A glutamate on one helix of the target, a bacterial DUF3786 domain-containing protein, lay at the heart of the binding site, hydrogen-bonded to the backbone of a nanobody's CDR2 loop. All structures and binding effects described here were computed, not measured.

Target sequence: MSMQQAPVFEETYQRYLVKLREIDIFARAELLGVGREEGILRVPLYGRQYHVSYDGITDPTGAEATPAVRVVLCRYLLTCPDELPPLSERLVTYREFKDAGPLVSYFTANTNKIIETTFAGQIPLLLQRAERLGGVRLDSTTHDLSLQFAALPRIPVLLNFNDRDDLFAASASVLYRASAEVFLDMESLAITGTLLAGRLIRP

Starting nanobody: QVQLQESGGGLVQAGGSLRLSCAASGSTDVIDIWGWYRQAPGKQREFVAISGLIIIDYAGSVKGRFTISRDNAKNTVYLQMNSLEPEDTAVYYCNVYQDFRPYWGQGTQVTVSA

Modelled complex:
């Protein structure tokens, strides 16, 4: 994942913290499906528990979360809807979101293509790596492997993978509920895809 | 409402450099996504570079030669174009997204002579 120069990112993050301090983030915990304890929200991202407070975001070791994680978690808290969307909502690809256009090529190259090329011929490895991220195998009659992740508690992500054969290269399809855009802007949603791919491919 | 003004285009010989600028005006809190696109005569508009709050990406044909950067204090995005090739000749358009709405500039001509 490409990152901006440190000063530009820091300005952006500080604006997010200012906006967070203007709202009661703890009141949003139940709707967003995150845990709370005194002064801290516990927010899982692909199974890894982050601590969010008005002073910042730390990973489970106490270190400052990466820029990508900080942006996604800030947006999740800032863009909280008034009520939870229906659970059985339609599944869509990233390109199907209304405002995804500027980032479709980025998403495809850094999510779908990374998974396809890394795990072609490697279904047992993909399953092992998915389980490390809290992924759960789903029954499927149409895909060689179907996996569900929780990027965030209200942002399930479905990965459908078909392995290569004599006729076709491996293919990966990453799906979201259509309601995902209620919780995250298009950049943050793209980051959930690239975090998935990046964490899957790490040994 | 966001209004965009590109500048910095012109004529340059192959191997040369240009720096494009795009300034945004209007009532905005934060510009989420800045983009550069280009359109050569008779071709479709194509992606060149994008700068979100975190994500920076480039078209394969310009990667390593072009650099997008932004200055939030000046509400401006830049495109540094190095090692220009005749195939880079196009009208370059600035694009932003604000409140999930796209806004486009009028474009600036870049011409790279052999």
């Amino acid at each position: 994942m490409s990152m901006q120069q440190a000063p530009v990112f820091e300005e952006t993050y500080q604006r997010y913290l200012v906006k967070l301090r203007e709202i009661d983030i703890f009141a949003r915990a139940e709707l967003l499906g995150v845990g709370r304890e005194e002064g801290i929200l516990r927010v899982p991202l692909y199974g890894r528990q982050y601590h969010v407070s008005y002073d910042g975001i730390t990973d489970p070791t106490g270190a400052e979360a990466t820029p990508a994680v900080r942006v996604v978690l800030c947006r999740y808290l800032l863009t909280c809807p008034d009520e939870l969307p229906p659970l059985s909502e339609r599944l869509v690809t990233y390109r199907e979101f209304k405002d995804a256009g500027p980032l479709v090529s980025y998403f495809t190259a850094n999510t779908n293509k990374i998974i396809e090329t890394t795990f072609a011929g490697q279904i047992p490895l993909l399953l092992q790596r998915a389980e490390r991220l809290g992924g759960v195998r789903l029954d499927s009659t149409t895909h060689d492997l179907s996996l569900q992740f929780a990027a965030l508690p209200r942002i399930p992500v479905l990965l459908n993978f078909n392995d290569r054969d004599d006729l076709f290269a491996a293919s990966a399809s990453v799906l979201y509920r259509a309601s995902a855009e209620v919780f995250l802007d298009m950049e943050s949603l793209a980051i959930t895809g690239t975090l998935l791919a990046g964490r899957l491919i790490r040994p | 409402q966001v209004q965009l003004q590109e500048s910095g285009g012109g004529l340059v010989q192959a191997g040369g450099s240009l720096r494009l600028s795009c300034a945004a005006s209007g009532s905005t809190d934060v510009i989420d996504i800045w983009g550069w696109y280009r359109q050569a005569p008779g071709k479709q508009r194509e992606f060149v570079a994008i700068s979100g709050l975190i994500i920076i990406d480039y078209a394969g044909s310009v990667k390593g030669r072009f650099t997008i950067s932004r200055d939030n204090a000046k509400n401006t995005v830049y495109l540094q174009m190095n090692s220009l090739e005749p195939e880079d000749t196009a009208v370059y358009y600035c694009n932003v997204y604000q409140d999930f709405r796209p806004y486009w500039g009028q474009g600036t001509q870049v011409t790279v002579s052999a």

Residues are numbered sequentially along each chain, not by an antibody scheme. Around that glutamate, E187, the binder's L53, I54 and I55 covered a largely hydrophobic target surface that included F9, Y16, V71, L103 and I191. CDR1 lay by target R15 and K19, and CDR3 by target D99, P102 and D185.

## Mutant 1: G52E and Y97D

Binder G52, in CDR2, only grazed target E187, while Y97, in CDR3, rested on target D99 and P102. With both replaced by acids, the mutant was predicted to be a far weaker binder than the start. It could not be placed reliably on the target. Repulsion from target E187 and D99 was plausible, but neither substitution could be singled out.

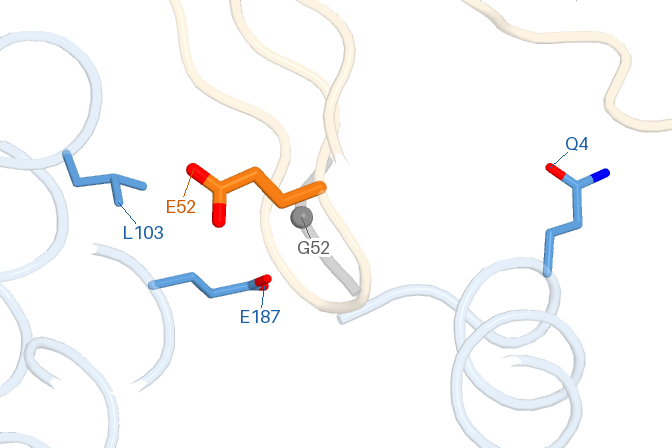
G52E, with the old residue in gray, the new side chain in orange, and target Q4, L103 and E187 in blue. In every panel, a dashed line is a polar contact in that particular model; some don't hold up in repeat predictions, and the text doesn't count them.

## Mutant 2: L53I

Binder L53 lay against target T12 and Y16, with its backbone hydrogen-bonded to E187. Modelling L53I suggested better binding, and this became the best design so far. Isoleucine kept those contacts and added target F9, while the binder backbone at 52 and 53 gained hydrogen bonds to target Q5. Moving the branch closer to the backbone probably improved the fit without sacrificing hydrophobic surface.

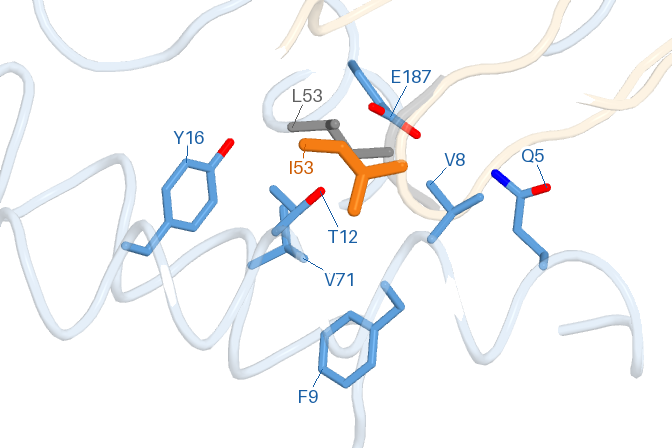
L53I among target Q5, F9, T12, Y16 and E187.

## Mutant 3: D29T and I53T

Binder D29, in CDR1, now only brushed target R15 and K19, whereas I53 sat against F9, T12 and Y16. With threonine at both positions, the binder was predicted to grip less well than the best design so far. T53 hydrogen-bonded to target Y16 and E187, and neighboring CDR2 contacts shifted from target Q5 toward Q4. The new bonds may not have repaid the cost of burying a hydroxyl, although D29T could also have contributed.

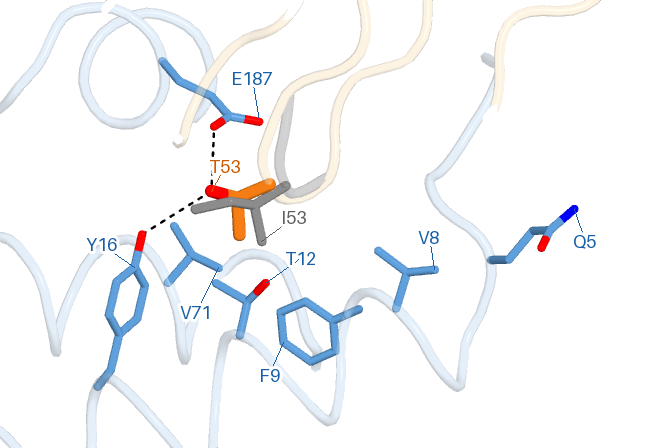
I53T with target F9, T12, Y16, V71 and E187.

## Mutant 4: G52T and I56S

The backbone of binder G52 hydrogen-bonded to target Q5, and I56, also in CDR2, leaned on Q4 and Q5. The double mutant ranked far below the best design so far in predicted binding. T52 formed a hydrogen bond to target E187, as did S56 to Q5. However, binder I54 left target P67 and V71, and the I55 backbone lost its bond to E187. Either substitution, or the pair, might have been responsible.

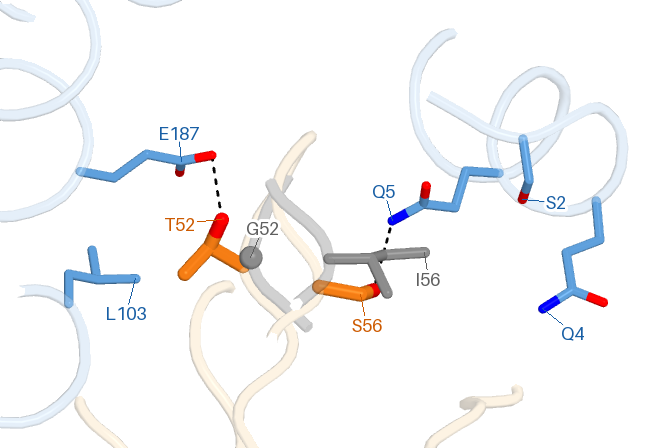
G52T and I56S beside target Q4, Q5, L103 and E187.

## Mutant 5: I50E

Binder I50, at the start of CDR2, rested on target P102 and L103. Glutamate here impaired predicted binding and was not kept. It reached the same residues, so the likely difference was chemical: a carboxylate gives up favorable interactions with water when pressed against proline and leucine, whose side chains offer nothing in their place.

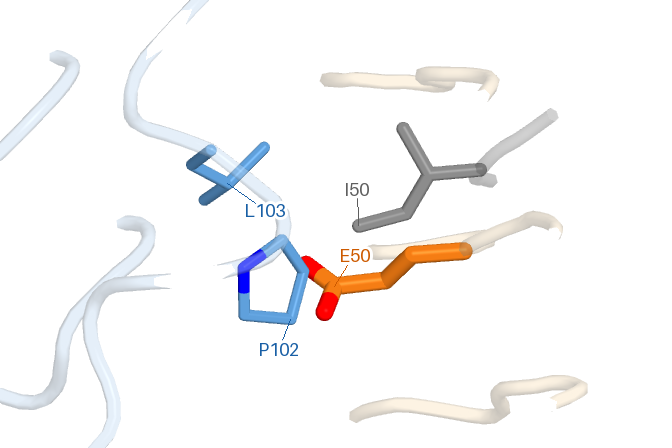
I50E against target P102 and L103.

## Mutant 6: G52T

Threonine again replaced binder G52, the backbone partner of target Q5, this time alone. The mutant was predicted to bind about as well as the best design so far, which retained glycine. T52 bonded to target Q5 and E187, and binder I33 and Y97 gained contact with target M186. Binder I54 and I55 lost the same contacts as in mutant 4, so those losses alone did not explain that large drop. The comparison implicated I56S, by itself or in combination with T52.

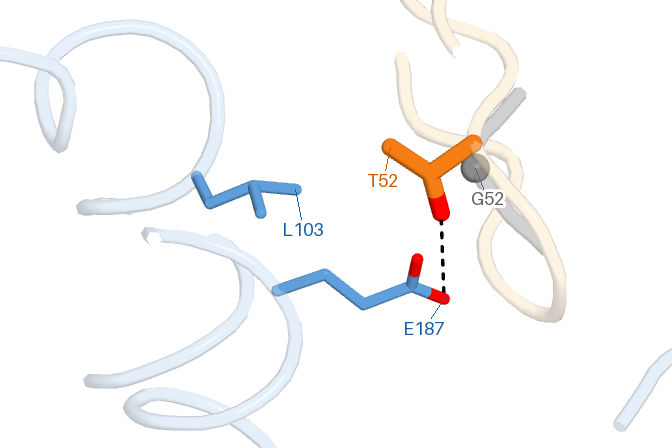
G52T near target L103 and E187.

## Mutant 7: D29V

Binder D29 had formed a salt bridge with target K19 in the starting model, but by now only skimmed R15 and K19. Calculations on D29V suggested essentially unchanged binding, and it was not carried forward. Valine found no lasting partner, and the acid it replaced had apparently added little at this edge of the site.

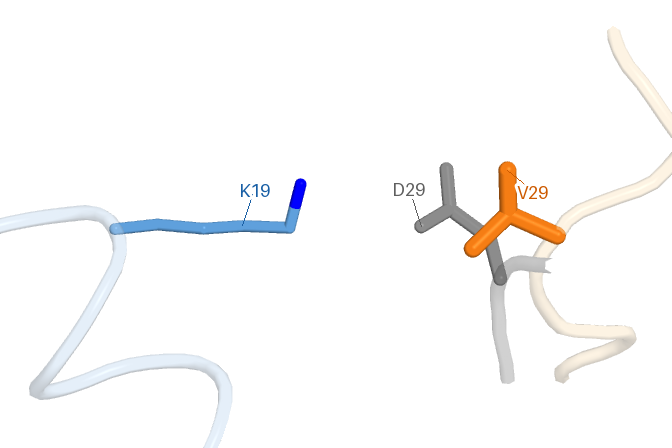
D29V near target K19.

## Mutant 8: D32F and I56L

Binder D32, in CDR1, made marginal contact with target Y16, and I56 lay along Q4 and Q5. With both substitutions, the modelled grip was about the same, and neither was kept. F32 had no consistent contact, while L56 preserved the packing of isoleucine, suggesting that another aliphatic side chain could serve there. Elsewhere, binder I53 gained target V71 but lost its bond to Q5, and binder V30 left target R15.

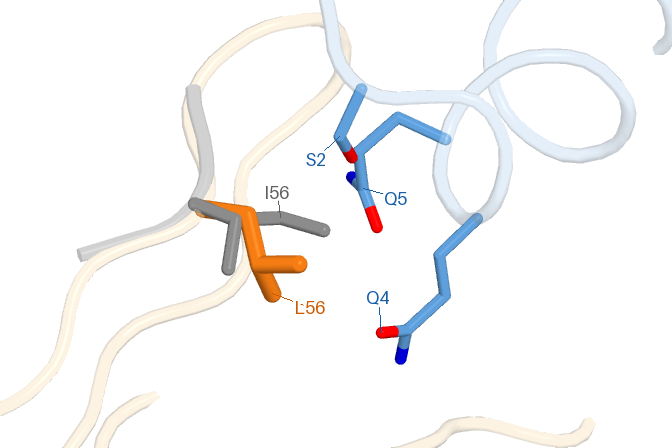
I56L beside target S2, Q4 and Q5.

## Mutant 9: I53Y

Binder I53 nestled among target F9, T12 and Y16, with backbone bonds to Q5 and E187. With tyrosine there, predicted binding fell far below that of the best design so far. Y53 still touched T12 and Y16 but no longer F9, and several binder contacts with target Q4 and Q5 disappeared. The ring was probably too bulky for a space that suited isoleucine.

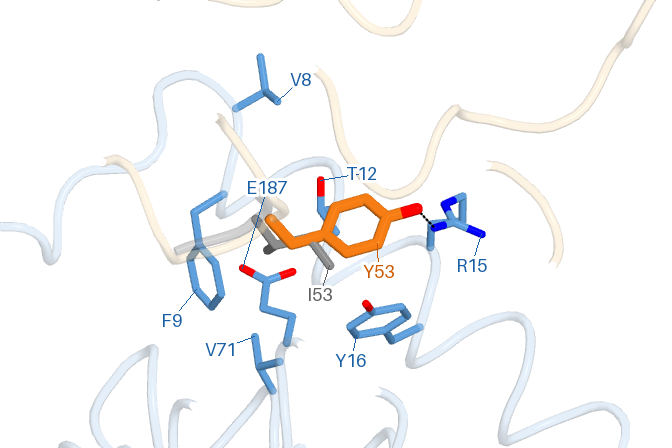
I53Y among target F9, T12, R15, Y16 and E187.

## Mutant 10: D29S and D57N

Binder D29 lay at the fringe of target R15 and K19, and D57, in CDR2, rested on target Y106. Together the substitutions greatly improved predicted binding, and both joined L53I in the best design so far. S29 made no stable contact. N57 stayed on Y106 and added hydrogen bonds to target S105 and the backbone of P102. Unlike a carboxylate, an amide can donate hydrogen bonds, which made N57 the likelier source of the gain, though the pair was not separated.

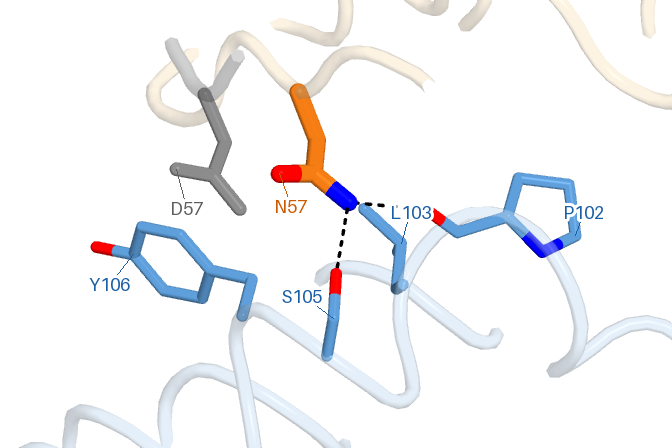
D57N with target P102, L103, S105 and Y106.

## Mutant 11: G52A

Alanine added a methyl group at binder G52, whose backbone bonded to target Q5. The mutant was predicted to be about as good a binder as the best design so far, and glycine stayed. A52 kept the bond and touched target E187, so there seemed to be room for a small side chain, but little to gain from one.

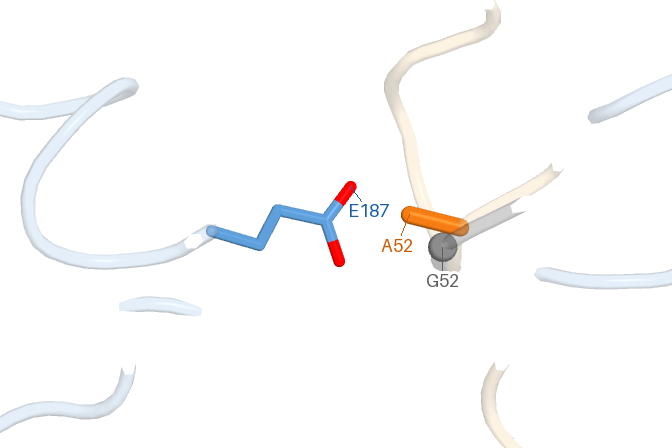
G52A next to target E187.

## Mutant 12: Y97Q

Binder Y97 lay against target D99 and hydrogen-bonded to it. Modelling Y97Q suggested little change in binding, and tyrosine was retained. Glutamine made no persistent contact, implying that the interaction with D99 was worth little, perhaps because water could satisfy the acid equally well.

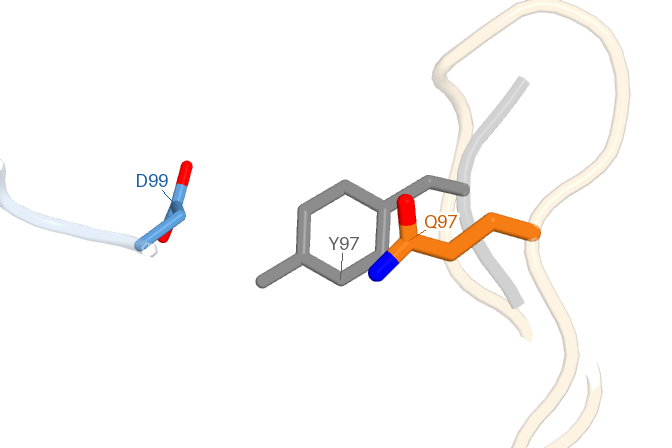
Y97Q near target D99.

## Mutant 13: N57S

Binder N57 hydrogen-bonded to target S105 and the P102 backbone while resting on Y106. With serine, the binder was expected to hold the target less well, so asparagine remained. S57 lost the bonds and scarcely reached Y106, and binder I54 lost contact with target M1. Serine was probably too short, which suggested that the reach of the amide mattered, beyond the mere absence of charge.

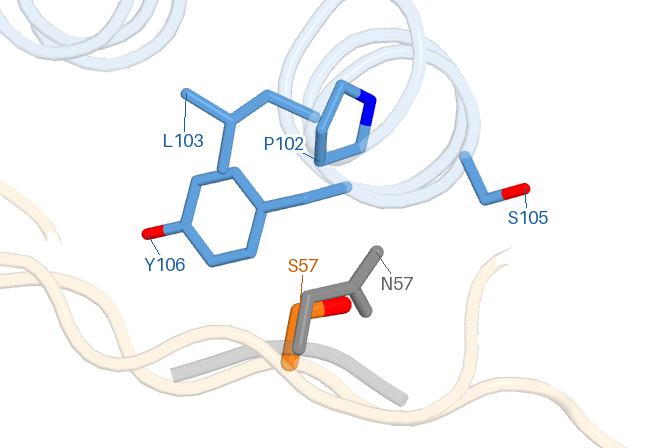
N57S with target P102, L103, S105 and Y106.

## Mutant 14: F100T

Binder F100, in CDR3, lay against target T79, L184 and D185. With threonine, the mutant ranked above the best design so far in predicted binding and replaced it. T100 only grazed target R75 and T79, so its own contacts did not explain the gain. Binder V30 gained packing against target Y16 and K19, although binder D32 came near the like-charged target D185. Removing the ring may have let CDR1 settle closer.

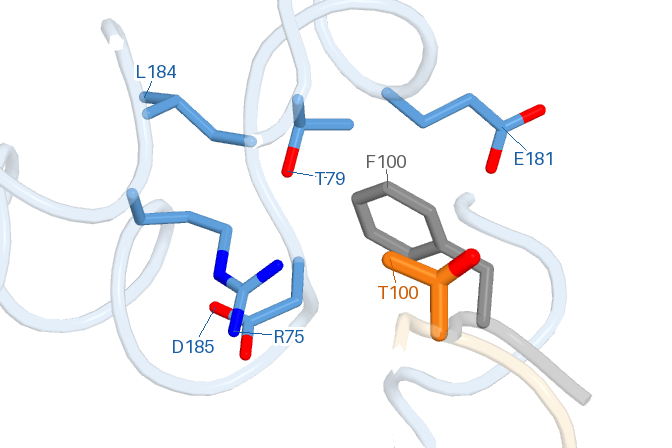
F100T near target R75, T79, L184 and D185.

## Mutant 15: G52N

Binder G52 still met target Q5 through a backbone hydrogen bond. The asparagine mutant was predicted to be a far weaker binder than the best design so far. No dependable model of the complex emerged, leaving no contacts to interpret. Since alanine and threonine had been tolerated earlier, the longer amide may have exceeded the space beside target E187.

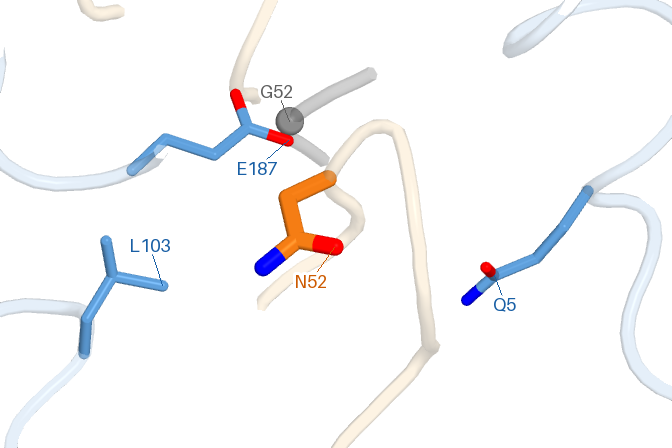
G52N with target Q5, L103 and E187.

## Mutant 16: S29T

Binder S29 made only glancing contact with target R15 and K19. Calculations on S29T suggested much the same binding, and serine was kept. T29 gained a backbone hydrogen bond to target R15 without evident benefit, consistent with a tolerant position on the rim.

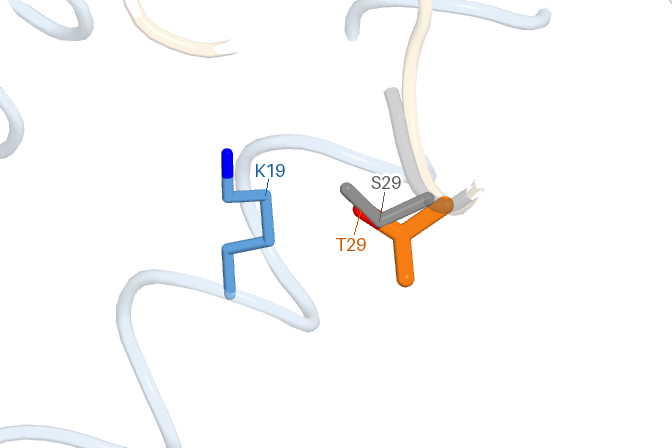
S29T near target K19.

## The final design and the target's preferences

The best design overall was mutant 14, carrying D29S, L53I, D57N and F100T. It was predicted to bind far better than the start, with a confidently modelled interface.

Final nanobody: QVQLQESGGGLVQAGGSLRLSCAASGSTSVIDIWGWYRQAPGKQREFVAISGIIIINYAGSVKGRFTISRDNAKNTVYLQMNSLEPEDTAVYYCNVYQDTRPYWGQGTQVTVSA

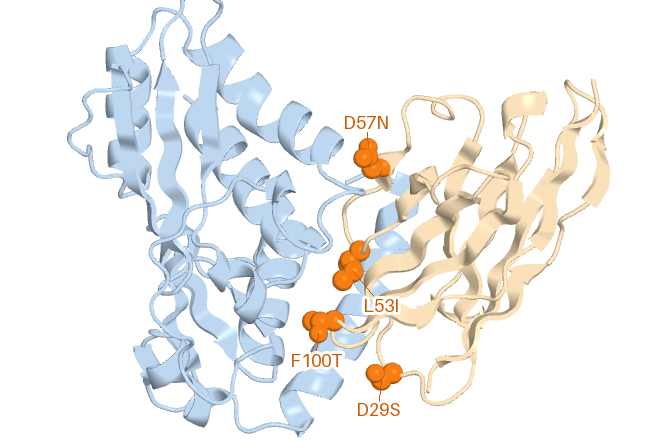
The final complex, with the target in pale blue, the binder in pale orange and the side chains that differ from the start as orange spheres.

The predictions favored an interface carried by CDR2, with the backbone of binder residues 53 to 55 bonded to target E187 and their side chains covering the surrounding hydrophobic surface. Isoleucine was the best residue tried at 53; I54 and I55 made broad contacts but were never varied. The models also favored a nonpolar residue at binder position 50 against target P102 and L103, isoleucine or leucine at 56 along target Q4 and Q5, and asparagine at 57 to reach target S105 and the P102 backbone.

Binder position 52 accepted glycine, alanine or threonine. Outside CDR2, threonine was preferred to phenylalanine at 100, position 29 was permissive, and 97 tolerated glutamine.

The predictions disfavored glutamate at binder position 50, asparagine at 52, tyrosine at 53 and serine at 57. Acids at 52 and 97, threonine at 53 and serine at 56 were also suspect, though each appeared only in a double mutant. Overall, the models favored new hydrogen bonds where they supplemented the hydrophobic packing of CDR2, and not where they replaced it.